Interviewer: How does a binder grip a surface where exposed aromatic rings and small nonpolar side chains lie among acidic and polar groups? That is the problem on this SpoIIAA-like protein from Flavobacteriaceae.

The target: MKTLSPRKTISLKFATLYIYENYAVSSINEGVVFDTQELEQFQEVFAIYFPNKPFGLIADRENDYTVNPVCYAANNEIKNLVGMAVLCYTEANYETAKFTKPFFNKPLEGFFSFEECITWIKHLLPQ

The starting design, a three-helix minibinder: MTAAEKVKIKATKALEEYRKIIYRLAKKKGRKVSKGMKRQIERYRKRFEDEEVLEELADLLSR

Predicted starting complex, target first:
Amino acid sequence: MKTLSPRKTISLKFATLYIYENYAVSSINEGVVFDTQELEQFQEVFAIYFPNKPFGLIADRENDYTVNPVCYAANNEIKNLVGMAVLCYTEANYETAKFTKPFFNKPLEGFFSFEECITWIKHLLPQ
Amino acid sequence: MTAAEKVKIKATKALEEYRKIIYRLAKKKGRKVSKGMKRQIERYRKRFEDEEVLEELADLLSR
């Protein structure tokens, strides 16, 4: 359970995005196959809430979903995305993060707590 | 060897190692691999056999 209140909560057909000052948390619905159409919707939201502003993404793995590997590689084109933390609930979630890491050209790491995700993301932000 | 062929080899090898780890984790806990996880692994396998996917991955990863 997340203990911080987001600045905005955005409900999409396939996911919920929680917007904070310099990071977002994605909660993708159970069974979703996340592909380029879904990525485009995420990109639209990020452009609205992080215009020319460095931010990180926390990918919440509570629900089981699949990401087309092209989408990890395509995220490399988002200039102001500094990295991705994966919020893991199981060892399998963590191994999935490790397996997908090579498709992402920016830092990607799995963690077992929301606090660790935030702390790590904040280390990647410019200061 | 083309960039897409290199991506296929690396991705397929990584997927098999990932699959082995997932099955080992389930066995260690006395459980079957979930249907969702099996579907996820199969989806990756199919994508890594799709030439258009491989070509796009190779292009994106080379930038």
């Amino acid at each position: 359970m997340k203990t911080l209140s987001p600045r905005k909560t955005i409900s999409l057909k396939f996911a919920t995005l929680y917007i904070y000052e310099n990071y977002a948390v994605s909660s993708i619905n159970e069974g979703v196959v996340f592909d380029t159409q879904e990525l485009e919707q995420f990109q639209e939201v990020f452009a609205i809430y992080f215009p020319n502003k460095p931010f990180g993404l926390i990918a919440d793995r509570e629900n089981d979903y699949t990401v087309n590997p092209v989408c990890y590689a395509a995220n490399n084109e988002i200039k102001n995305l500094v990295g991705m933390a994966v919020l893991c609930y199981t060892e399998a979630n963590y191994e999935t993060a490790k397996f997908t890491k090579p498709f992402f050209n920016k830092p990607l790491e799995g963690f077992f707590s929301f606090e660790e995700c935030i702390t790590w993301i904040k280390h990647l932000l410019p200061q | 060897m083309t960039a897409a062929e290199k991506v296929k080899i690396k991705a397929t090898k990584a997927l098999e190692e990932y699959r082995k780890i997932i099955y080992r984790l389930a066995k260690k806990k006395g459980r079957k691999v979930s249907k969702g996880m099996k579907r996820q692994i199969e989806r990756y396998r199919k994508r890594f056999e799709d030439e258009e996917v491989l070509e796009e991955l190779a292009d994106l990863l080379s930038r």

Designer: Every structure and outcome here is a model's prediction, plausible but unmeasured. Mutated residues are the binder's, and the partners they touch are the target's.

Interviewer: Leu61 in helix 3 rests on target Ala73 and Phe103, and terminal Arg63 pairs with Glu77. Is Leu61 to Lys with Arg63 to Glu a gain-of-binding variant?

Designer: No, it is predicted to lose binding. Lys61 only grazes Pro102 and Asn105, and Glu63 finds no steady partner. Lost nonpolar packing and the lost salt bridge could both contribute.

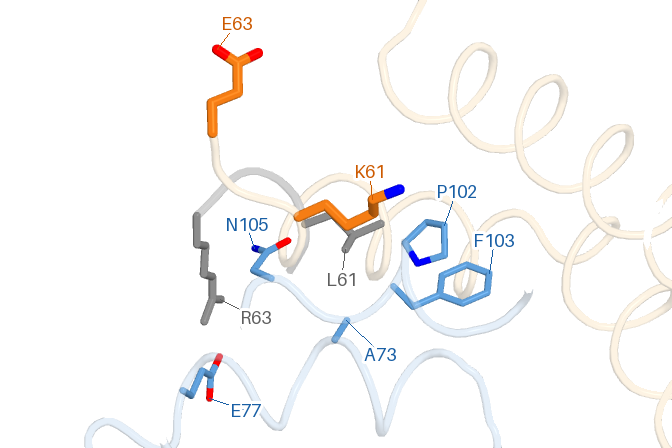
Leu61 to Lys and Arg63 to Glu near target Ala73, Glu77 and Phe103, with old side chains gray, new ones orange and target residues blue. These views use one predicted model apiece and draw its polar contacts as dashes; a bond that most other predictions lack is treated as absent in the text.

Interviewer: Leu15 in helix 1 touches Phe99, and Phe48 in helix 2 touches Pro69, Phe99 and Phe103. Do Leu15 to Met, Phe48 to Tyr and Leu61 to Val gain or lose affinity?

Designer: Predicted affinity falls sharply, with no reliable placement of the binder. A hydroxyl may suit Phe48's greasy surroundings poorly, but the mutations cannot be separated.

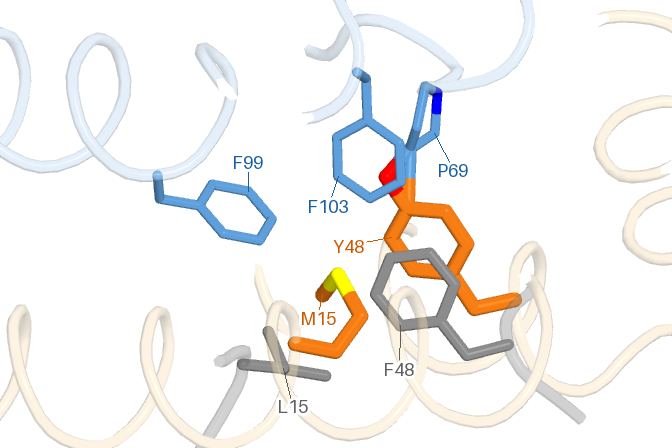
Phe48 to Tyr and Leu15 to Met, with target Pro69, Phe99 and Phe103.

Interviewer: In helix 3, Glu56 touches Val70, and Leu60 covers Ala73 and Ala74. With Glu56 to Leu and Leu60 to Trp, which way would binding move?

Designer: Far downward, most likely, and the pose is uncertain. Tryptophan may be awkward against these alanines.

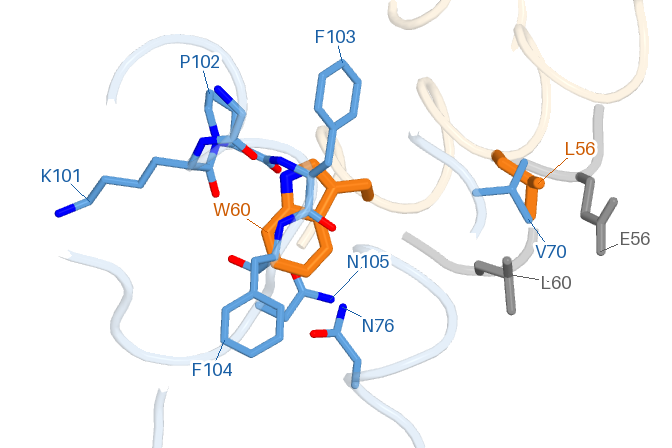
Leu60 to Trp and Glu56 to Leu, laid onto the earlier pose, near target Val70, Asn76 and Phe103.

Interviewer: Arg47 in helix 2 lies against Asn68 and Pro69. Does Arg47 to Gln, with Leu60 to Val, strengthen the hold?

Designer: No, computed binding gets weaker. Gln47 keeps both partners, but the shorter Val60 misses Ala74, which may explain it.

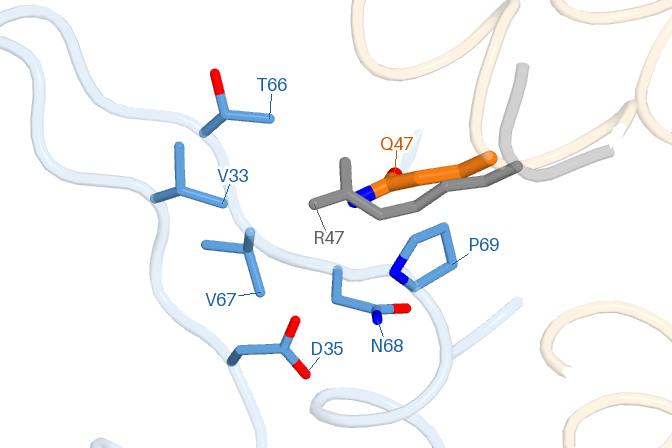
Arg47 to Gln beside target Asn68 and Pro69.

Interviewer: Leu25 in helix 1 touches Glu91. Tyr44 in helix 2 meets Thr66, Pro69 and Phe99 and hydrogen-bonds to Val67's backbone. What do Leu25 to Val, Tyr44 to Leu and Arg63 to His do?

Designer: They greatly loosen the modelled interaction, leaving no trustworthy pose. Removing a central ring is one plausible cause.

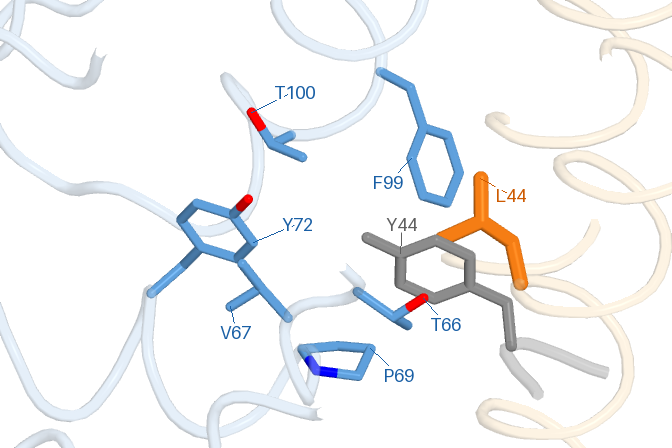
Tyr44 to Leu among target Thr66, Val67, Pro69 and Phe99.

Interviewer: Ile22 in helix 1 sits on Ala92. Would Ile22 to Leu with Leu25 to Phe count as a gain?

Designer: No, a large loss is predicted, without a dependable pose. Both remain nonpolar, so shape may matter here.

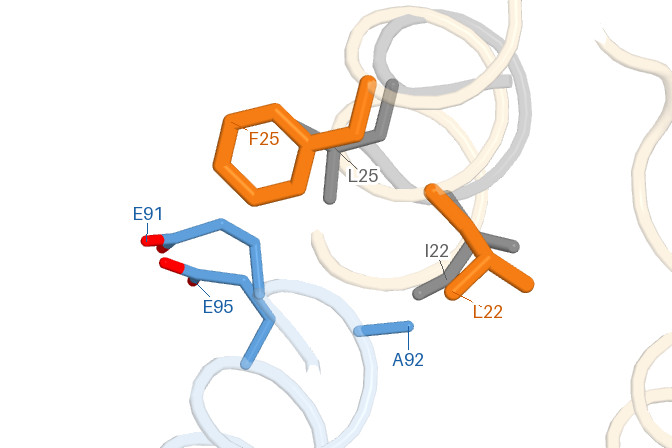
Leu25 to Phe and Ile22 to Leu near target Glu91, Ala92 and Glu95.

Interviewer: Met37 in helix 2 just brushes Ala92 and Thr96. How does affinity fare with Leu25 to His, Met37 to Trp and Leu60 to Thr?

Designer: Expected affinity drops steeply, and the model cannot settle the complex. Making both leucines more polar may cost packing, or the tryptophan may crowd it.

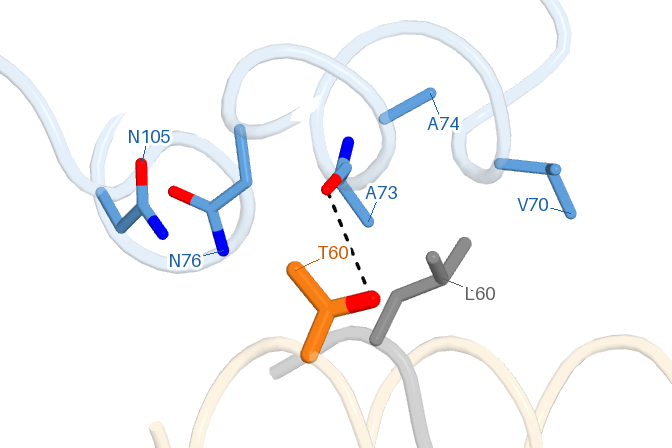
Leu60 to Thr near target Val70, Ala73 and Ala74.

Interviewer: In helix 2, Gln40 touches Thr66, while Arg43 lies on Val33 and Thr66, hydrogen-bonding to the latter. Where would Gln40 to Glu and Arg43 to Tyr take binding?

Designer: Upward, the model predicts, so this becomes the incumbent. Glu40 keeps Thr66. Tyr43 gives up the hydrogen bond but spans Val33, Thr66 and Asn68, which binder Arg47 releases. A flat ring may cover this loop surface better, though Glu40 could share the credit.

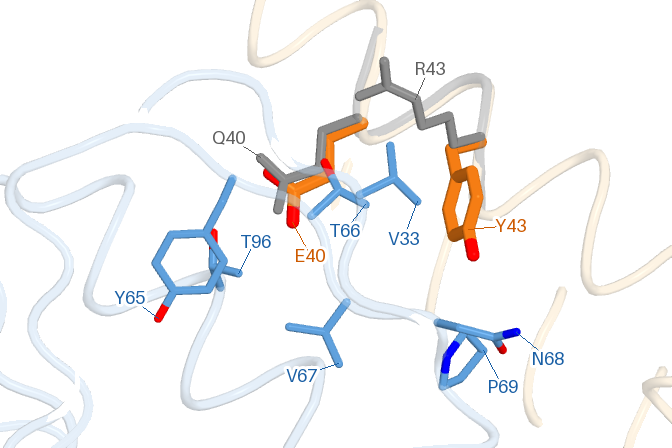
Arg43 to Tyr and Gln40 to Glu near target Val33, Thr66 and Asn68.

Interviewer: Leu57 in helix 3 now touches Pro69, Val70 and Phe103. Do Leu15 to Phe and Leu57 to Gln strengthen the grip?

Designer: No, predicted binding is much weaker. Phe15 keeps Phe99, but Gln57 loses Val70. Binder Tyr44 also loses its hydrogen bond, and Arg47 leaves Pro69. An amide may unsettle this nonpolar patch.

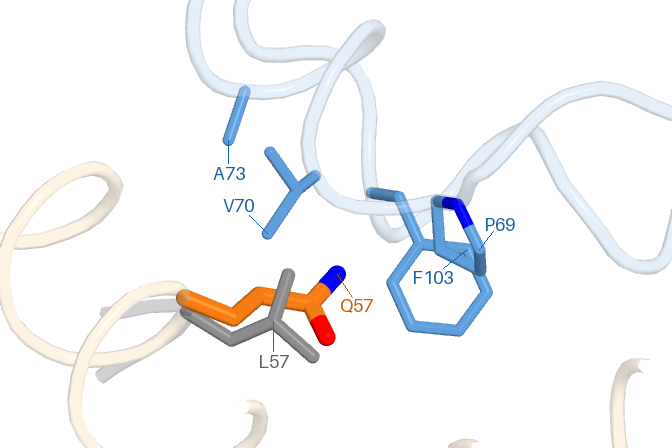
Leu57 to Gln near target Pro69, Val70 and Phe103.

Interviewer: Tyr43 covers Val33, Thr66 and Asn68. What do Leu25 to His, Tyr43 to Val and Leu60 to Ala do to the interaction?

Designer: They loosen it markedly in the model. His25 keeps Glu91, but Val43 loses Asn68, Ala60 loses Ala74, and binder Leu57 and Leu61 shed packing. New contacts, including a salt bridge from binder Arg47 to target Asp35, apparently cannot compensate.

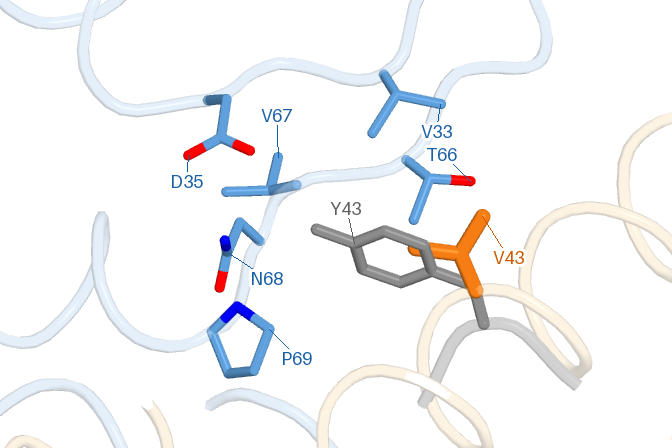
Tyr43 to Val near target Val33, Thr66 and Asn68.

Interviewer: Tyr44 bonds to Val67 and rests on Pro69 and Phe99. Is Tyr44 to Ala with Leu60 to Met and Leu61 to Asp a gain?

Designer: No, a heavy loss is predicted, with no credible pose. Deleting the ring and placing a charge by Phe103 could each hurt.

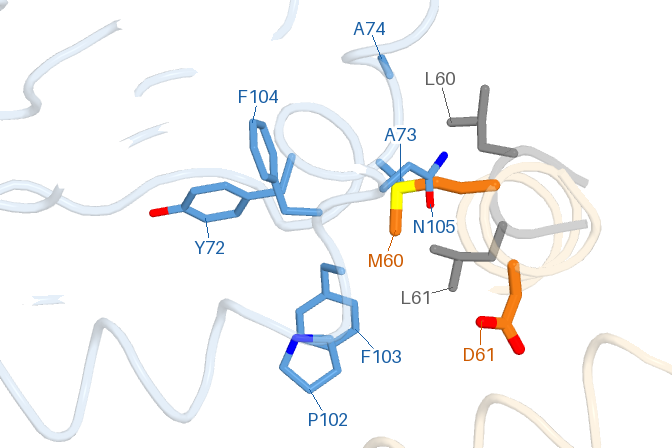
Leu60 to Met and Leu61 to Asp, laid onto the earlier pose, near target Ala73, Ala74 and Phe103.

Interviewer: Ile21 in helix 1 lies along Glu95. Do Ile21 to Arg and Tyr44 to Phe gain or lose affinity?

Designer: Neither; predicted affinity is roughly conserved, and the incumbent stays. Arg21 forms a salt bridge with Glu95 but approaches the target's positive Lys98. Phe44 cannot bond to Val67, yet contacts Thr66, Pro69 and Phe99, while binder Glu40 gains a hydrogen bond to Thr66. The ring may matter more than the hydroxyl, unless opposing effects cancel.

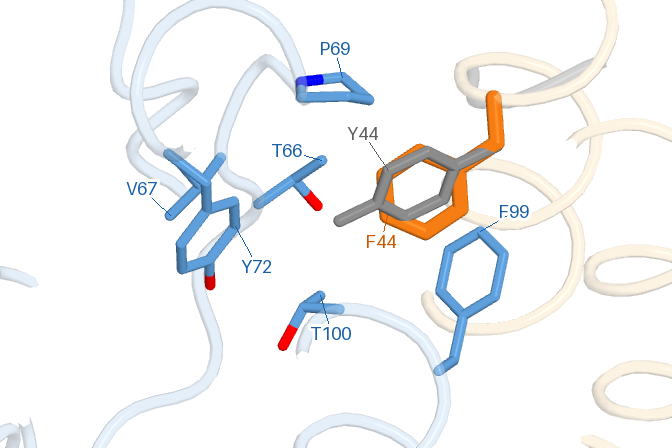
Tyr44 to Phe among target Thr66, Val67, Pro69 and Phe99.

Interviewer: In helix 1, Lys10 has no steady partner, and Tyr18 meets Glu95, Thr96 and Phe99, hydrogen-bonding to Thr96. Which way would Lys10 to Met, Tyr18 to Trp and Leu57 to Ile move binding?

Designer: Upward, by prediction, and all three enter the incumbent. Met10 reaches Pro102 and Phe103, Trp18 preserves the tyrosine's contacts and hydrogen bond, and Ile57 keeps Pro69 and Val70 but not Phe103. Added nonpolar coverage may explain it, though no mutation is isolated.

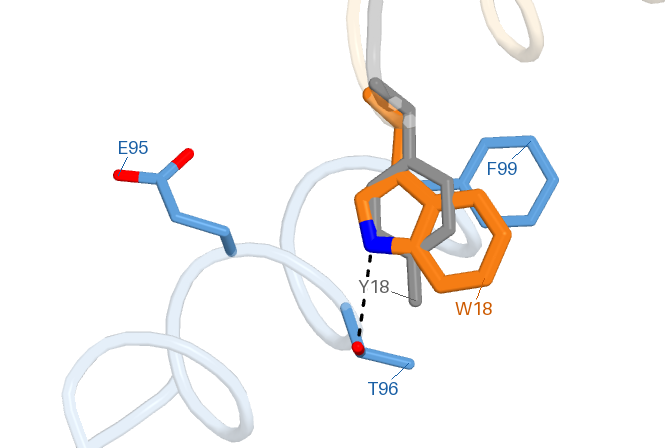
Tyr18 to Trp against target Glu95, Thr96 and Phe99.

Interviewer: Met10 and Phe48 both touch Phe103, and Ile22 touches Ala92. Do Met10 to Leu, Ile22 to Ala and Phe48 to Ala strengthen binding?

Designer: No, computed binding is far weaker and the pose is doubtful. The alanines probably leave gaps.

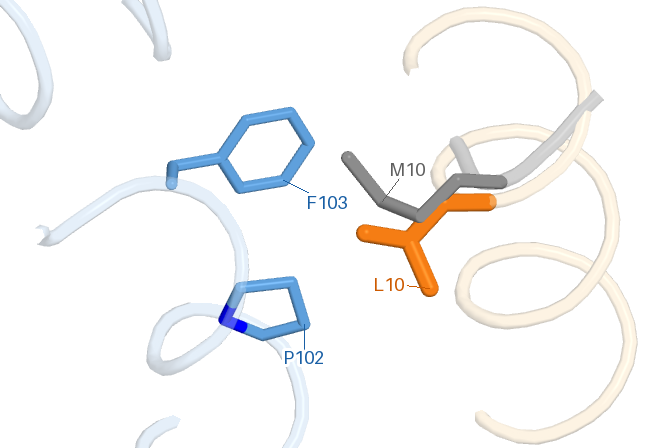
Met10 to Leu beside target Pro102 and Phe103.

Interviewer: Leu25 now meets Glu91 and Ala92, and Leu60 still covers the alanines. What does this round, Leu25 to Phe with Leu60 to Phe, do?

Designer: It loosens the predicted interaction. Phe25 trades Ala92 for Glu95. Phe60 adds Val70, Glu77 and a backbone hydrogen bond to Asn76, so the contacts do not readily explain the decline.

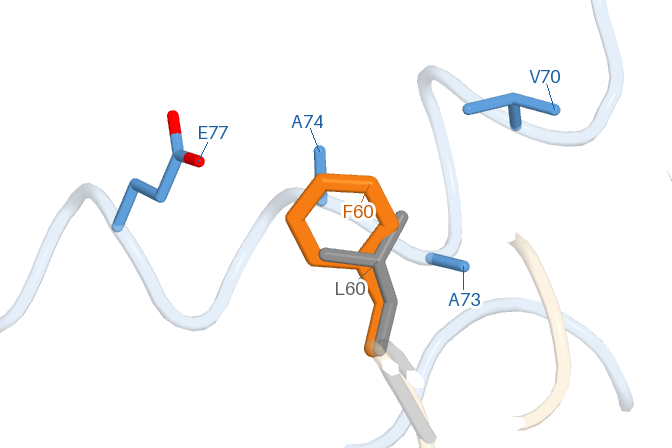
Leu60 to Phe near target Val70, Ala73, Ala74 and Glu77.

Interviewer: Ile57 rests on Pro69 and Val70, and Leu61 on Ala73 and Phe103. Is Leu25 to Ile with Ile57 to Phe and Leu61 to Tyr a gain?

Designer: No, the predicted loss is large. Ile25 loses Ala92, Phe57 switches to Phe103, and Tyr61 swaps its packing for a hydrogen bond to Pro102's backbone. Binder Met10, Ala11 and Leu60 lose contacts too, suggesting the rings displace the binder.

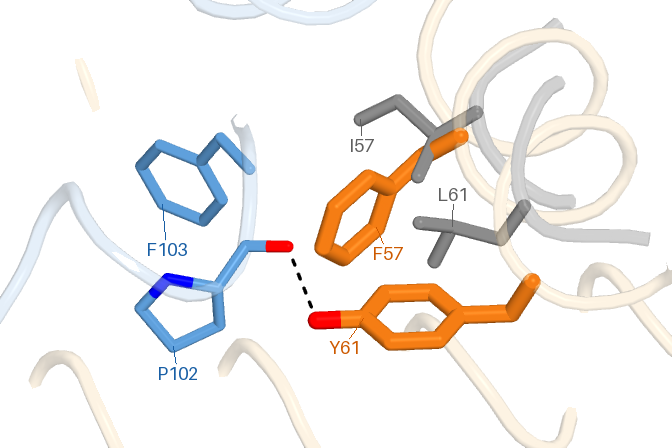
Leu61 to Tyr and Ile57 to Phe near target Pro102 and Phe103, with the old binder laid onto the new pose.

Interviewer: Leu25 borders acidic Glu91, and Tyr43 still spans Val33, Thr66 and Asn68. Do Leu25 to Arg and Tyr43 to Leu raise or lower affinity?

Designer: Modelled affinity falls greatly. Arg25 forms salt bridges with Glu91 and Glu95 but leaves Ala92, and Leu43 keeps only Thr66. Exposed charge pairs may not repay the lost packing.

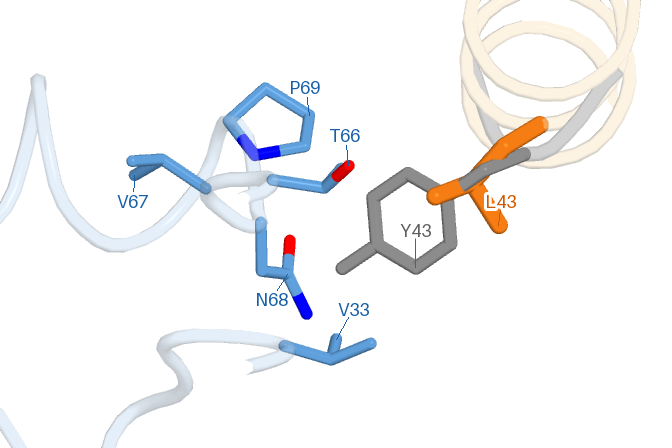
Tyr43 to Leu near target Val33, Thr66 and Asn68.

Interviewer: Which design comes out best?

Designer: The one carrying Lys10 to Met, Tyr18 to Trp, Gln40 to Glu, Arg43 to Tyr and Leu57 to Ile. It is predicted to bind far better than the start, with a confidently modelled interface.

Its sequence: MTAAEKVKIMATKALEEWRKIIYRLAKKKGRKVSKGMKREIEYYRKRFEDEEVLEEIADLLSR

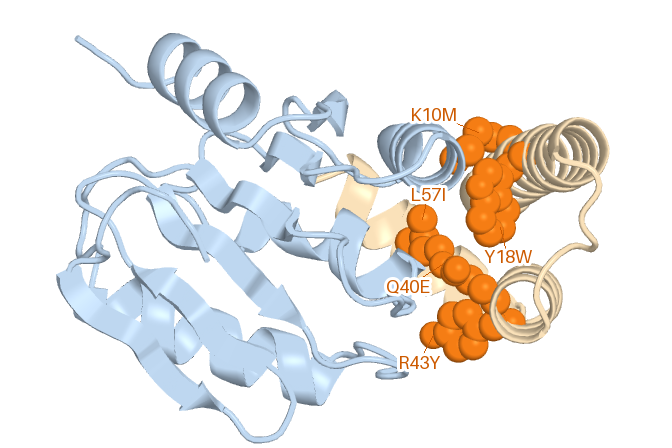
The final complex, target pale blue and binder pale orange, with side chains that differ from the start as orange spheres.

Interviewer: What does this target want from a binder?

Designer: The predictions favor nonpolar coverage of target Pro69, Phe99 and Phe103, with aromatic rings at binder positions 18, 44 and 48 and methionine at 10. They favor Tyr43, alongside Glu40, over target Thr66. Medium aliphatic side chains suit the flanks: Ile22 and Leu25 by target Ala92, and Ile57, Leu60 and Leu61 along target Val70, Ala73 and Ala74. Binder Arg63 supplies a salt bridge to target Glu77.

They disfavor shrinking the central rings, putting polar or bulky groups at 57, 60 and 61, and trading packing for salt bridges. Since the mutations always come in groups, each single-position preference remains an inference.